# An antibody Fv against a DUF5615 protein, swap by swap

Let's begin with a proline. It sat in a loop of our target, a DUF5615 domain-containing protein from Terriglobia, where both chains of an antibody Fv met its ring.

Here is the target sequence: MKFLLDENLSELHAKTLRSMGHDVVSVVELGLSGADDLDVRDAAIEQARILVTLDADFANILRYPPANTPGVVRLRLHPAVEEAIDTMLRYAIPRLAGINLSGKLAVVDERKIRIRG

And here is the starting Fv: VH: EVQLQESGPSLVKPSQTLSLTCSVTGDSITNRFWSWIRKFPGNKLEYMGYILSEEYKNYHPSLKSRISITRDTSKNQHYLQLSSVTTEDTATYYCANFSHDYWGEGTLVTVSA VL: DIVLTQSPATLSVTPGDSVSLSCRASQSISNSLHWYQQKSHESPRLLIKYANTLESGIPSRFSGSGSGTDFTLSINSVETEDFGMYFCQQVVVFPLTFGGGTKLEIK

Computed backbone of the complex, before any changes:
Amino acid sequence: MKFLLDENLSELHAKTLRSMGHDVVSVVELGLSGADDLDVRDAAIEQARILVTLDADFANILRYPPANTPGVVRLRLHPAVEEAIDTMLRYAIPRLAGINLSGKLAVVDERKIRIRG
Amino acid sequence: EVQLQESGPSLVKPSQTLSLTCSVTGDSITNRFWSWIRKFPGNKLEYMGYILSEEYKNYHPSLKSRISITRDTSKNQHYLQLSSVTTEDTATYYCANFSHDYWGEGTLVTVSA
Amino acid sequence: DIVLTQSPATLSVTPGDSVSLSCRASQSISNSLHWYQQKSHESPRLLIKYANTLESGIPSRFSGSGSGTDFTLSINSVETEDFGMYFCQQVVVFPLTFGGGTKLEIK
Repeated sequence: MKFLLDENLSELHAKTLRSMGHDVVSVVELGLSGADDLDVRDAAIEQARILVTLDADFANILRYPPANTPGVVRLRLHPAVEEAIDTMLRYAIPRLAGINLSGKLAVVDERKIRIRG
Repeated sequence: EVQLQESGPSLVKPSQTLSLTCSVTGDSITNRFWSWIRKFPGNKLEYMGYILSEEYKNYHPSLKSRISITRDTSKNQHYLQLSSVTTEDTATYYCANFSHDYWGEGTLVTVSA
Repeated sequence: DIVLTQSPATLSVTPGDSVSLSCRASQSISNSLHWYQQKSHESPRLLIKYANTLESGIPSRFSGSGSGTDFTLSINSVETEDFGMYFCQQVVVFPLTFGGGTKLEIK
């Protein structure tokens, strides 16, 4: 899978996804640090990458529709401790493999993975 | 409503293993991350570790050689084991969810000869 | 490990006073700091998330501010029910660490 990691995800998270065999680029690597959510969404579309984010705004499908995107994965964990988010990625990403996320929002929390769109 | 209750011995001898149970009602333990925290005399708090599943858990580095956090999903319980205890492990032990908005009442464990 | 230093260790006040409690981190933690209250014989209670977000059910006289390394918990017009221990906690990296606490006591 091809991923774009939002600014709120770290190099640890990028390394974890790469160790699983995925093609990963970060918002920081694209020089988009501090960019608004629409610019990040547009970058994911342009790069043909699934956006991975902690940001609640991307769960608002009326404002940020997943349509015409390669997909969005929103991780919901509070507190968003780096190692705990890493644990959540190791749990969730294999379970999303084989699902076509194009035009869809996957919301991952402690209880379950939900696919919308 | 989620409720947590610690249980186990209140007195443990040095070199023994401290074993505590956290019983959860109102939700399945498979739906959340769960934590153990302890409070020493003198009001010092220590985050001991968390469990999501048997394969996914993390421990405080200073405790890693002596601590085990496990669960039994059929009983909806998770457990703390701390081996080779000393008097410095005397503390009130709490279970909590990872986001810390649900806490058990705490149980005082005294390590004394 | 990230060390959190709380000051003062003890703060003696009269009900109705306004107070500020300090928490300083050994390195930048952005806004990843929580505040807890613990009264005698009770479990800790989450007050403030992420430096300044008030937890549901917490009175509006409590507020938090700061970012980076310097954080403040403020209580506007202390009530008798507010006396007890206050702890900060960093939630950015494991191991999660707490400050040493501030005891708020009646003068």

Every effect you'll hear about was calculated at the interface of a predicted structure, and nothing was measured. Numbering runs sequentially along each chain. Antibody residues carry VH or VL, and all others are the target's.

Our proline was Pro79, touched by VH Phe98, VL Tyr50 and VL Val91. From there the site ran along a helix, Glu82 to Tyr91, and took in a separate loop bearing Glu110 and Arg111. Each mutant was compared with the baseline, the best design up to that point.

## VH Tyr56→Phe

Predicted affinity after VH Tyr56→Phe turned out about the same. The tyrosine, in CDR-H2, had rested against Thr87 and Arg90, while phenylalanine lay against Arg90 and Tyr91. The hydroxyl therefore looked dispensable, but the baseline stayed.

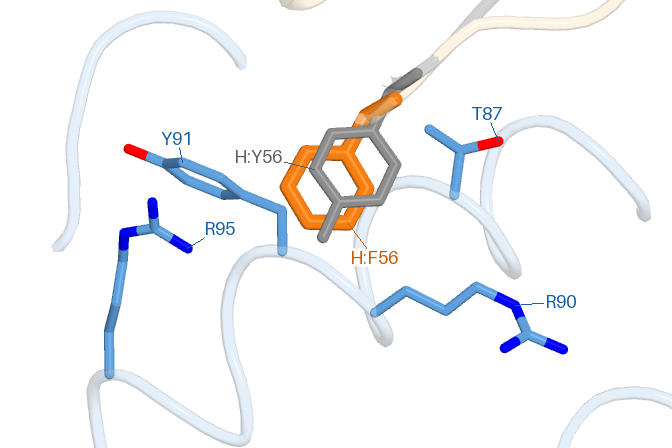
VH Tyr56→Phe beside Thr87, Arg90, Tyr91 and Arg95, with the old side chain gray, the new one orange and target residues blue. In every panel, a dashed line is a polar contact in that particular model; the discussion ignores those that don't recur across predictions.

## VH Ser99→Pro

Applied to the baseline, VH Ser99→Pro strongly disfavored predicted binding. This CDR-H3 serine had only grazed His78 and Pro79, yet the mutant could not be placed reliably and was dropped. Proline restricts the backbone and may have distorted the loop carrying VH Phe98.

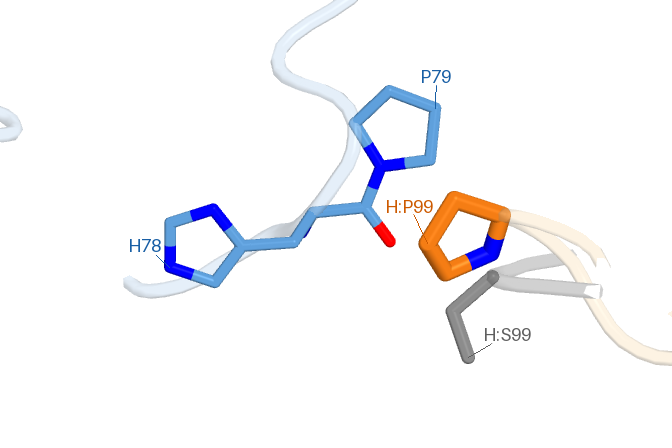
VH Ser99→Pro, laid onto the earlier pose, with His78 and Pro79.

## VL Val93→Trp

With VL Val93→Trp, the Fv was expected to bind far worse. The valine, in CDR-L3, had brushed Val81, Glu82 and Glu83. Tryptophan left the pose uncertain, perhaps because its broad, rigid ring fitted poorly there, and it was discarded.

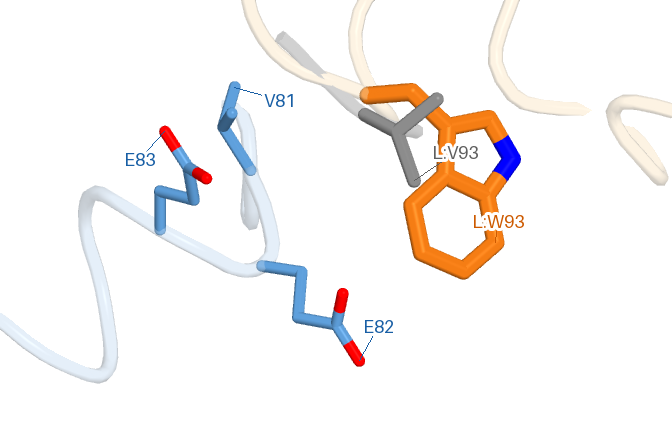
VL Val93→Trp near Val81, Glu82 and Glu83.

## VH Thr30→Asn + VL Val93→Leu

Modelled affinity following VH Thr30→Asn + VL Val93→Leu came out lower. VH Thr30, in CDR-H1, had skimmed Glu110, and VL Val93 was similarly peripheral. With no trustworthy pose and two simultaneous swaps, we couldn't assign blame. Neither was kept.

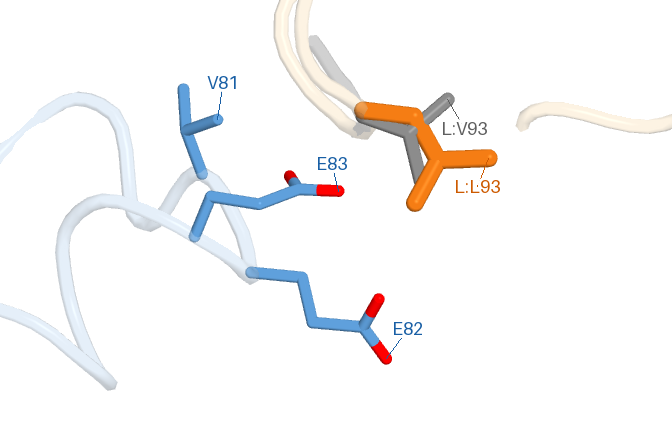
VL Val93→Leu beside Val81, Glu82 and Glu83.

## VH Ser99→Tyr

VH Ser99→Tyr weighed heavily against binding in the prediction. Where serine had sat lightly by His78 and Pro79, tyrosine gave no dependable pose, plausibly for lack of room. The starting design remained the baseline.

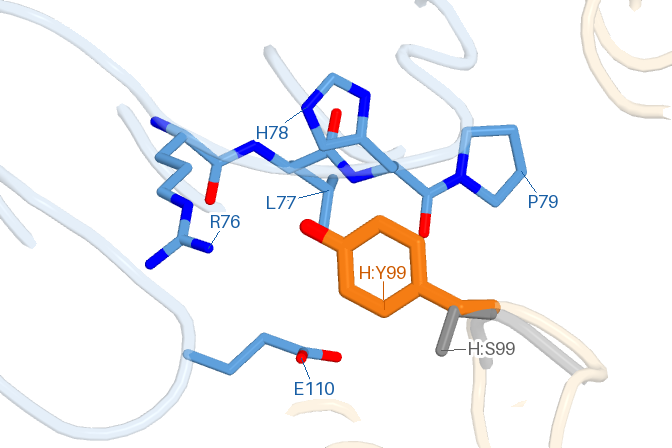
VH Ser99→Tyr, laid onto the earlier pose, among Arg76, Leu77, His78, Pro79 and Glu110.

## VL Phe94→Met

Once VL Phe94→Met was made, the Fv was predicted to bind better, and this became the baseline. Both residues leaned on Glu83 from CDR-L3 and hydrogen-bonded to it through their backbone. Flexible methionine may have settled more comfortably against the glutamate, though the unchanged contacts couldn't show that.

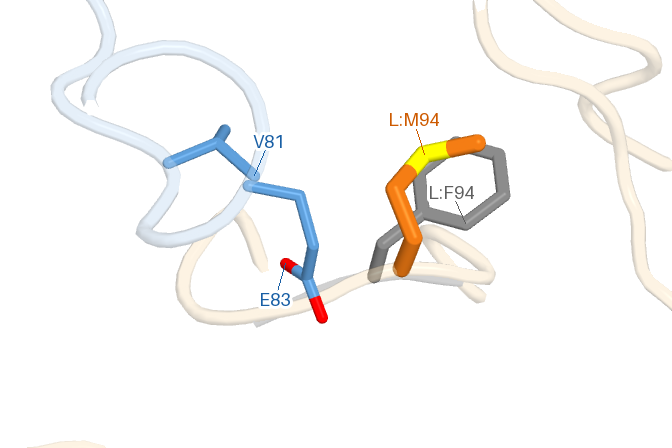
VL Phe94→Met with Val81 and Glu83.

## VH Leu52→Tyr

Computed affinity rose with VH Leu52→Tyr. Leucine, in CDR-H2, had touched Tyr91. Tyrosine kept that contact, added Thr87 and hydrogen-bonded to the Glu110 backbone, so its ring and hydroxyl apparently spanned helix and loop. Meanwhile, VH Asp27 gained a salt bridge with Arg111, and VH Phe33 settled against Ala84 and Met88. The swap joined the baseline.

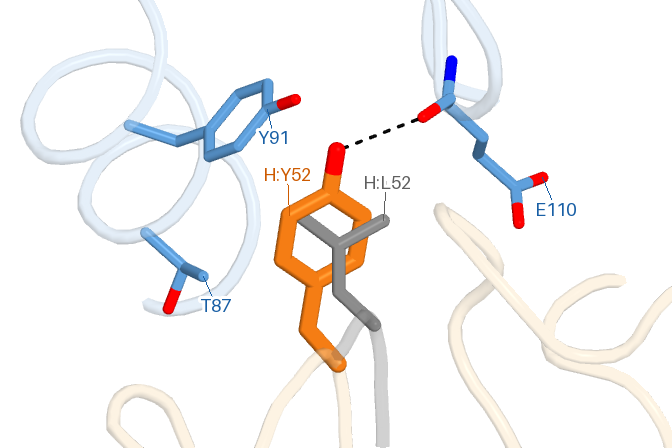
VH Leu52→Tyr with Thr87, Tyr91 and Glu110.

## VH Asn31→Gly + VL Val93→Arg

On that baseline, VH Asn31→Gly + VL Val93→Arg favored predicted binding, and both were carried forward. VH Asn31, in CDR-H1, had been hydrogen-bonding to Tyr91 and resting on Arg111, whereas glycine hardly reached Glu110 and Arg111. VL Val93 had by then lain against Glu82, but arginine only skirted Val81, Glu82 and Glu83.

So where were the new contacts? The VH Thr30 backbone bonded to Arg111, VH Arg32 formed a salt bridge with Glu110, and VH Tyr50 moved its hydrogen bond from Thr87 to the Ala84 backbone. Glycine may have let CDR-H1 resettle, and arginine may have suited the nearby glutamates, but neither was tested alone.

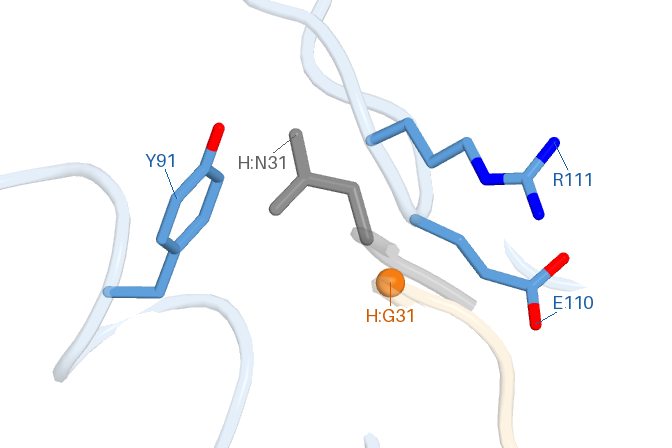
VH Asn31→Gly near Tyr91, Glu110 and Arg111.

## VH Tyr52→Arg

Given VH Tyr52→Arg, the Fv was expected to bind much worse, so tyrosine stayed. Arginine preserved the hydrogen bond to the Glu110 backbone but lay against Tyr91 instead of Thr87. Recall that leucine had also missed Thr87. The hydrogen bond alone seemed insufficient, and a ring seated on Thr87 probably mattered.

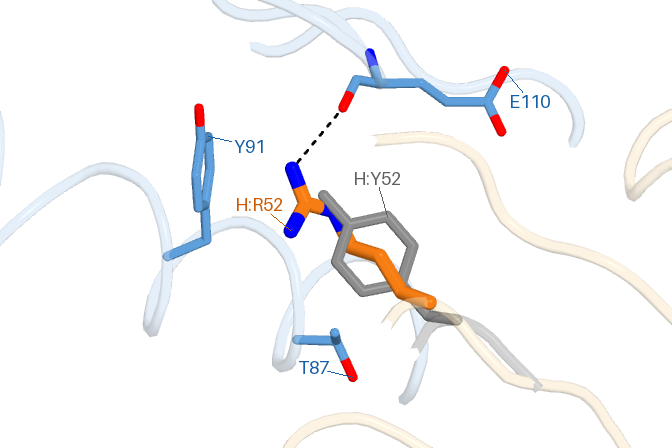
VH Tyr52→Arg beside Thr87, Tyr91 and Glu110.

## VH Arg32→Gly

Calculated affinity following VH Arg32→Gly was essentially unchanged, as was the baseline. This CDR-H1 arginine had pressed against Glu110 and Arg111, pairing with the first while sharing the second's charge. Glycine scarcely touched either, so it may have shed attraction and repulsion together. VH Phe33 also lost its backbone bond to Glu110, while VH Tyr52 gained packing there.

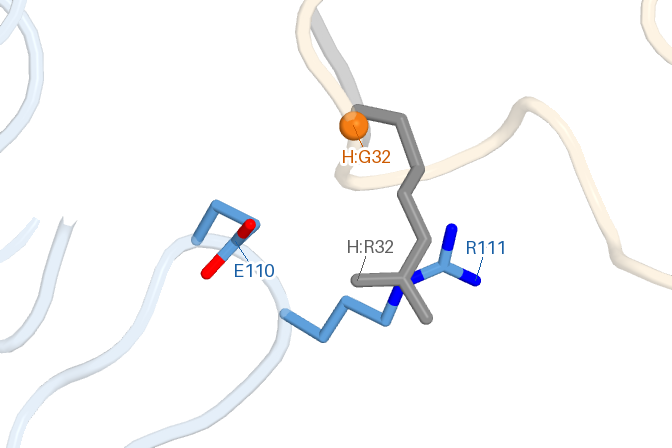
VH Arg32→Gly with Glu110 and Arg111.

## VH Ser28→Gln + VH Phe98→Leu

Together, VH Ser28→Gln + VH Phe98→Leu sharply disfavored modelled binding and were rejected. VH Ser28, in CDR-H1, had offered a backbone hydrogen bond to Arg111, and VH Phe98 had covered Leu77, Pro79, Val81 and Ala84. No convincing pose emerged. Losing the ring over that hydrophobic patch was a natural suspect, but the glutamine couldn't be cleared.

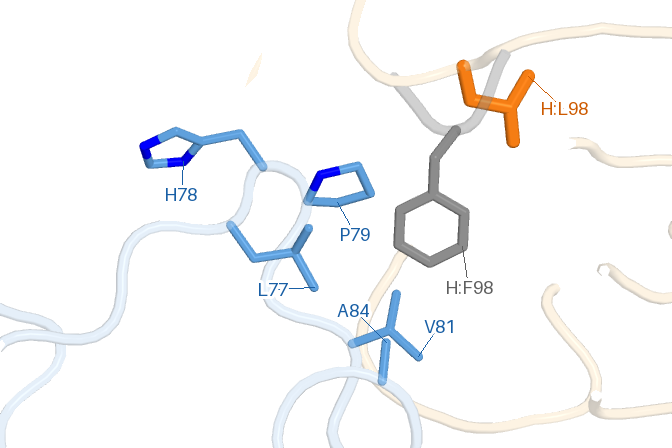
VH Phe98→Leu, laid onto the earlier pose, among Leu77, His78, Pro79, Val81 and Ala84.

## VH Thr30→Ser

With VH Thr30→Ser, the Fv was predicted to bind about equally well, and the baseline held. Both residues bonded to Arg111 through their backbone, which presumably made the missing methyl unimportant.

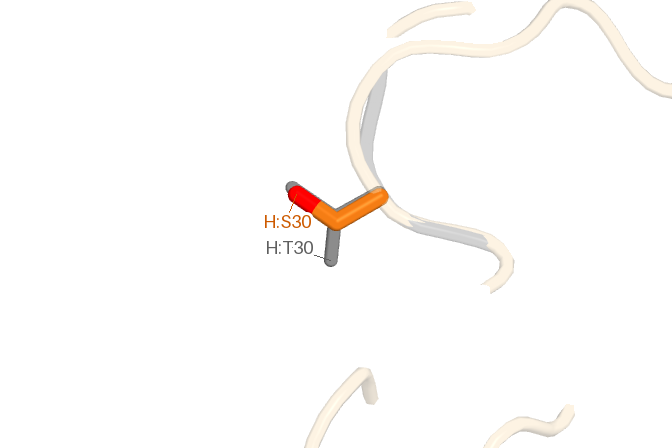
VH Thr30→Ser, with no target residue close enough to be drawn.

## VH Arg32→Gly + VH Glu55→Gly

Predicted affinity after VH Arg32→Gly + VH Glu55→Gly stayed roughly level, so neither was adopted. The Glu110 salt bridge vanished again, and VH position 55, in CDR-H2, had no lasting target contact before or after. The VH Gly31 backbone replaced that of VH Thr30 in bonding to Arg111, and VH Tyr50 shifted from the Ala84 backbone back to Thr87. Those trades may have balanced out.

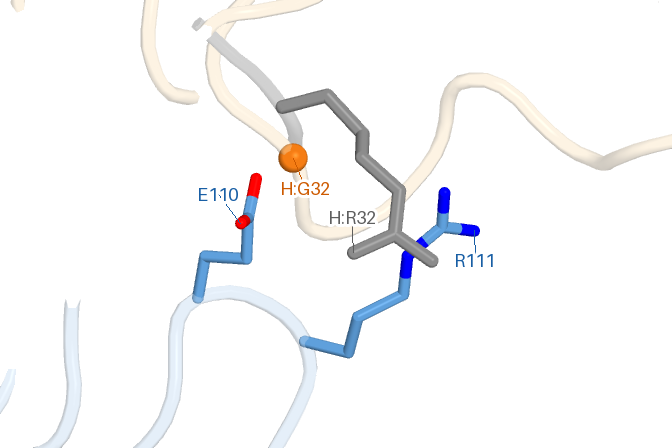
VH Arg32→Gly, from the double mutant, beside Glu110 and Arg111.

## VH Ser99→Ala

Applied to the baseline, VH Ser99→Ala was computed to be about neutral and wasn't retained. Alanine grazed His78 and Pro79 just as serine had. Taken with proline and tyrosine, this suggested a spot for a small residue that leaves the backbone unconstrained.

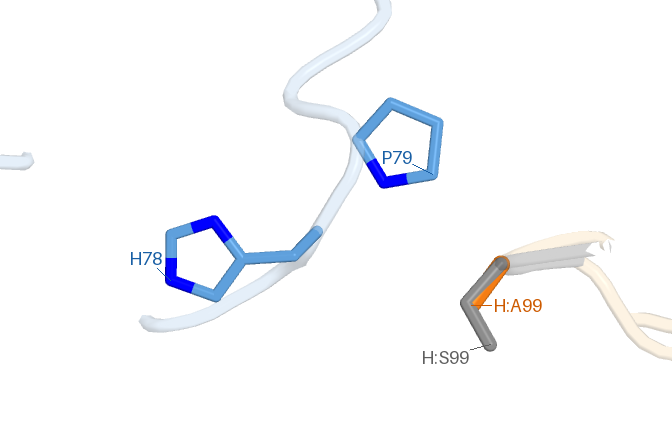
VH Ser99→Ala near His78 and Pro79.

## VL Val92→Leu

With VL Val92→Leu in place, the Fv was expected to bind much as before, so valine remained. This CDR-L3 position kept its backbone-to-backbone hydrogen bond with Glu82, an interaction either side chain could evidently support.

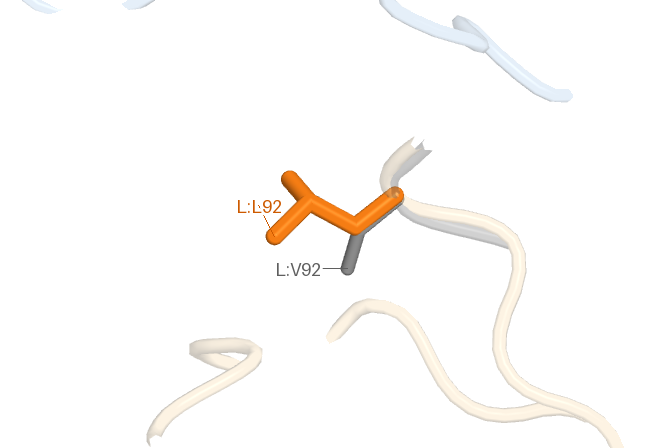
VL Val92→Leu, with no target residue near enough to be shown.

## What this target wanted

The best design combined VH Asn31→Gly + VH Leu52→Tyr + VL Val93→Arg + VL Phe94→Met. It had a confidently modelled interface and was predicted to bind far better than the start.

Here is its sequence: VH: EVQLQESGPSLVKPSQTLSLTCSVTGDSITGRFWSWIRKFPGNKLEYMGYIYSEEYKNYHPSLKSRISITRDTSKNQHYLQLSSVTTEDTATYYCANFSHDYWGEGTLVTVSA VL: DIVLTQSPATLSVTPGDSVSLSCRASQSISNSLHWYQQKSHESPRLLIKYANTLESGIPSRFSGSGSGTDFTLSINSVETEDFGMYFCQQVVRMPLTFGGGTKLEIK

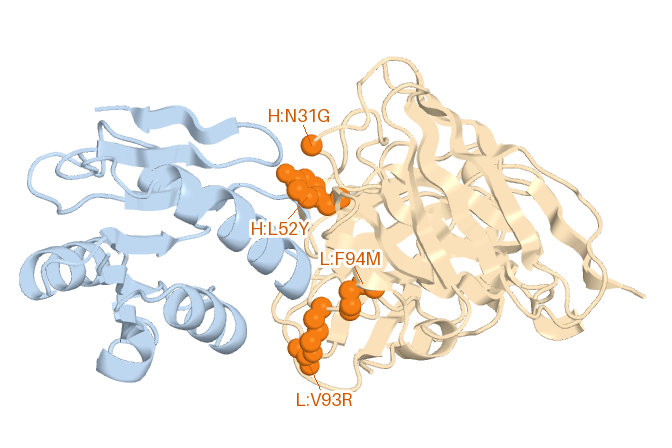
The whole final complex, target pale blue and Fv pale orange, with side chains that differ from the start as orange spheres.

So what should you take home? The predictions favored hydrophobic cover around Pro79, supplied by VH Phe98, VL Val91 and VL Leu96. Along the helix, the favored design used aromatics at VH Phe33, VH Tyr50, VH Tyr52 and VH Tyr56. Tyrosine was the best residue tried at VH 52, linking Thr87 to the Glu110 backbone, while phenylalanine served equally at VH 56.

At the edges, the models favored methionine at VL 94 against Glu83, and glycine at VH 31 paired with arginine at VL 93. Backbone hydrogen bonds held Glu82, Glu83 and Arg111, with some side-chain freedom at VL 92 and VH 30. VH Asp27 complemented Arg111's charge, whereas the VH Arg32 salt bridge appeared optional.

Finally, the predictions favored keeping VH 99 small, as serine or alanine. They argued against proline or tyrosine there, tryptophan at VL 93 and arginine at VH 52, and against the pairs VH Thr30→Asn + VL Val93→Leu and VH Ser28→Gln + VH Phe98→Leu.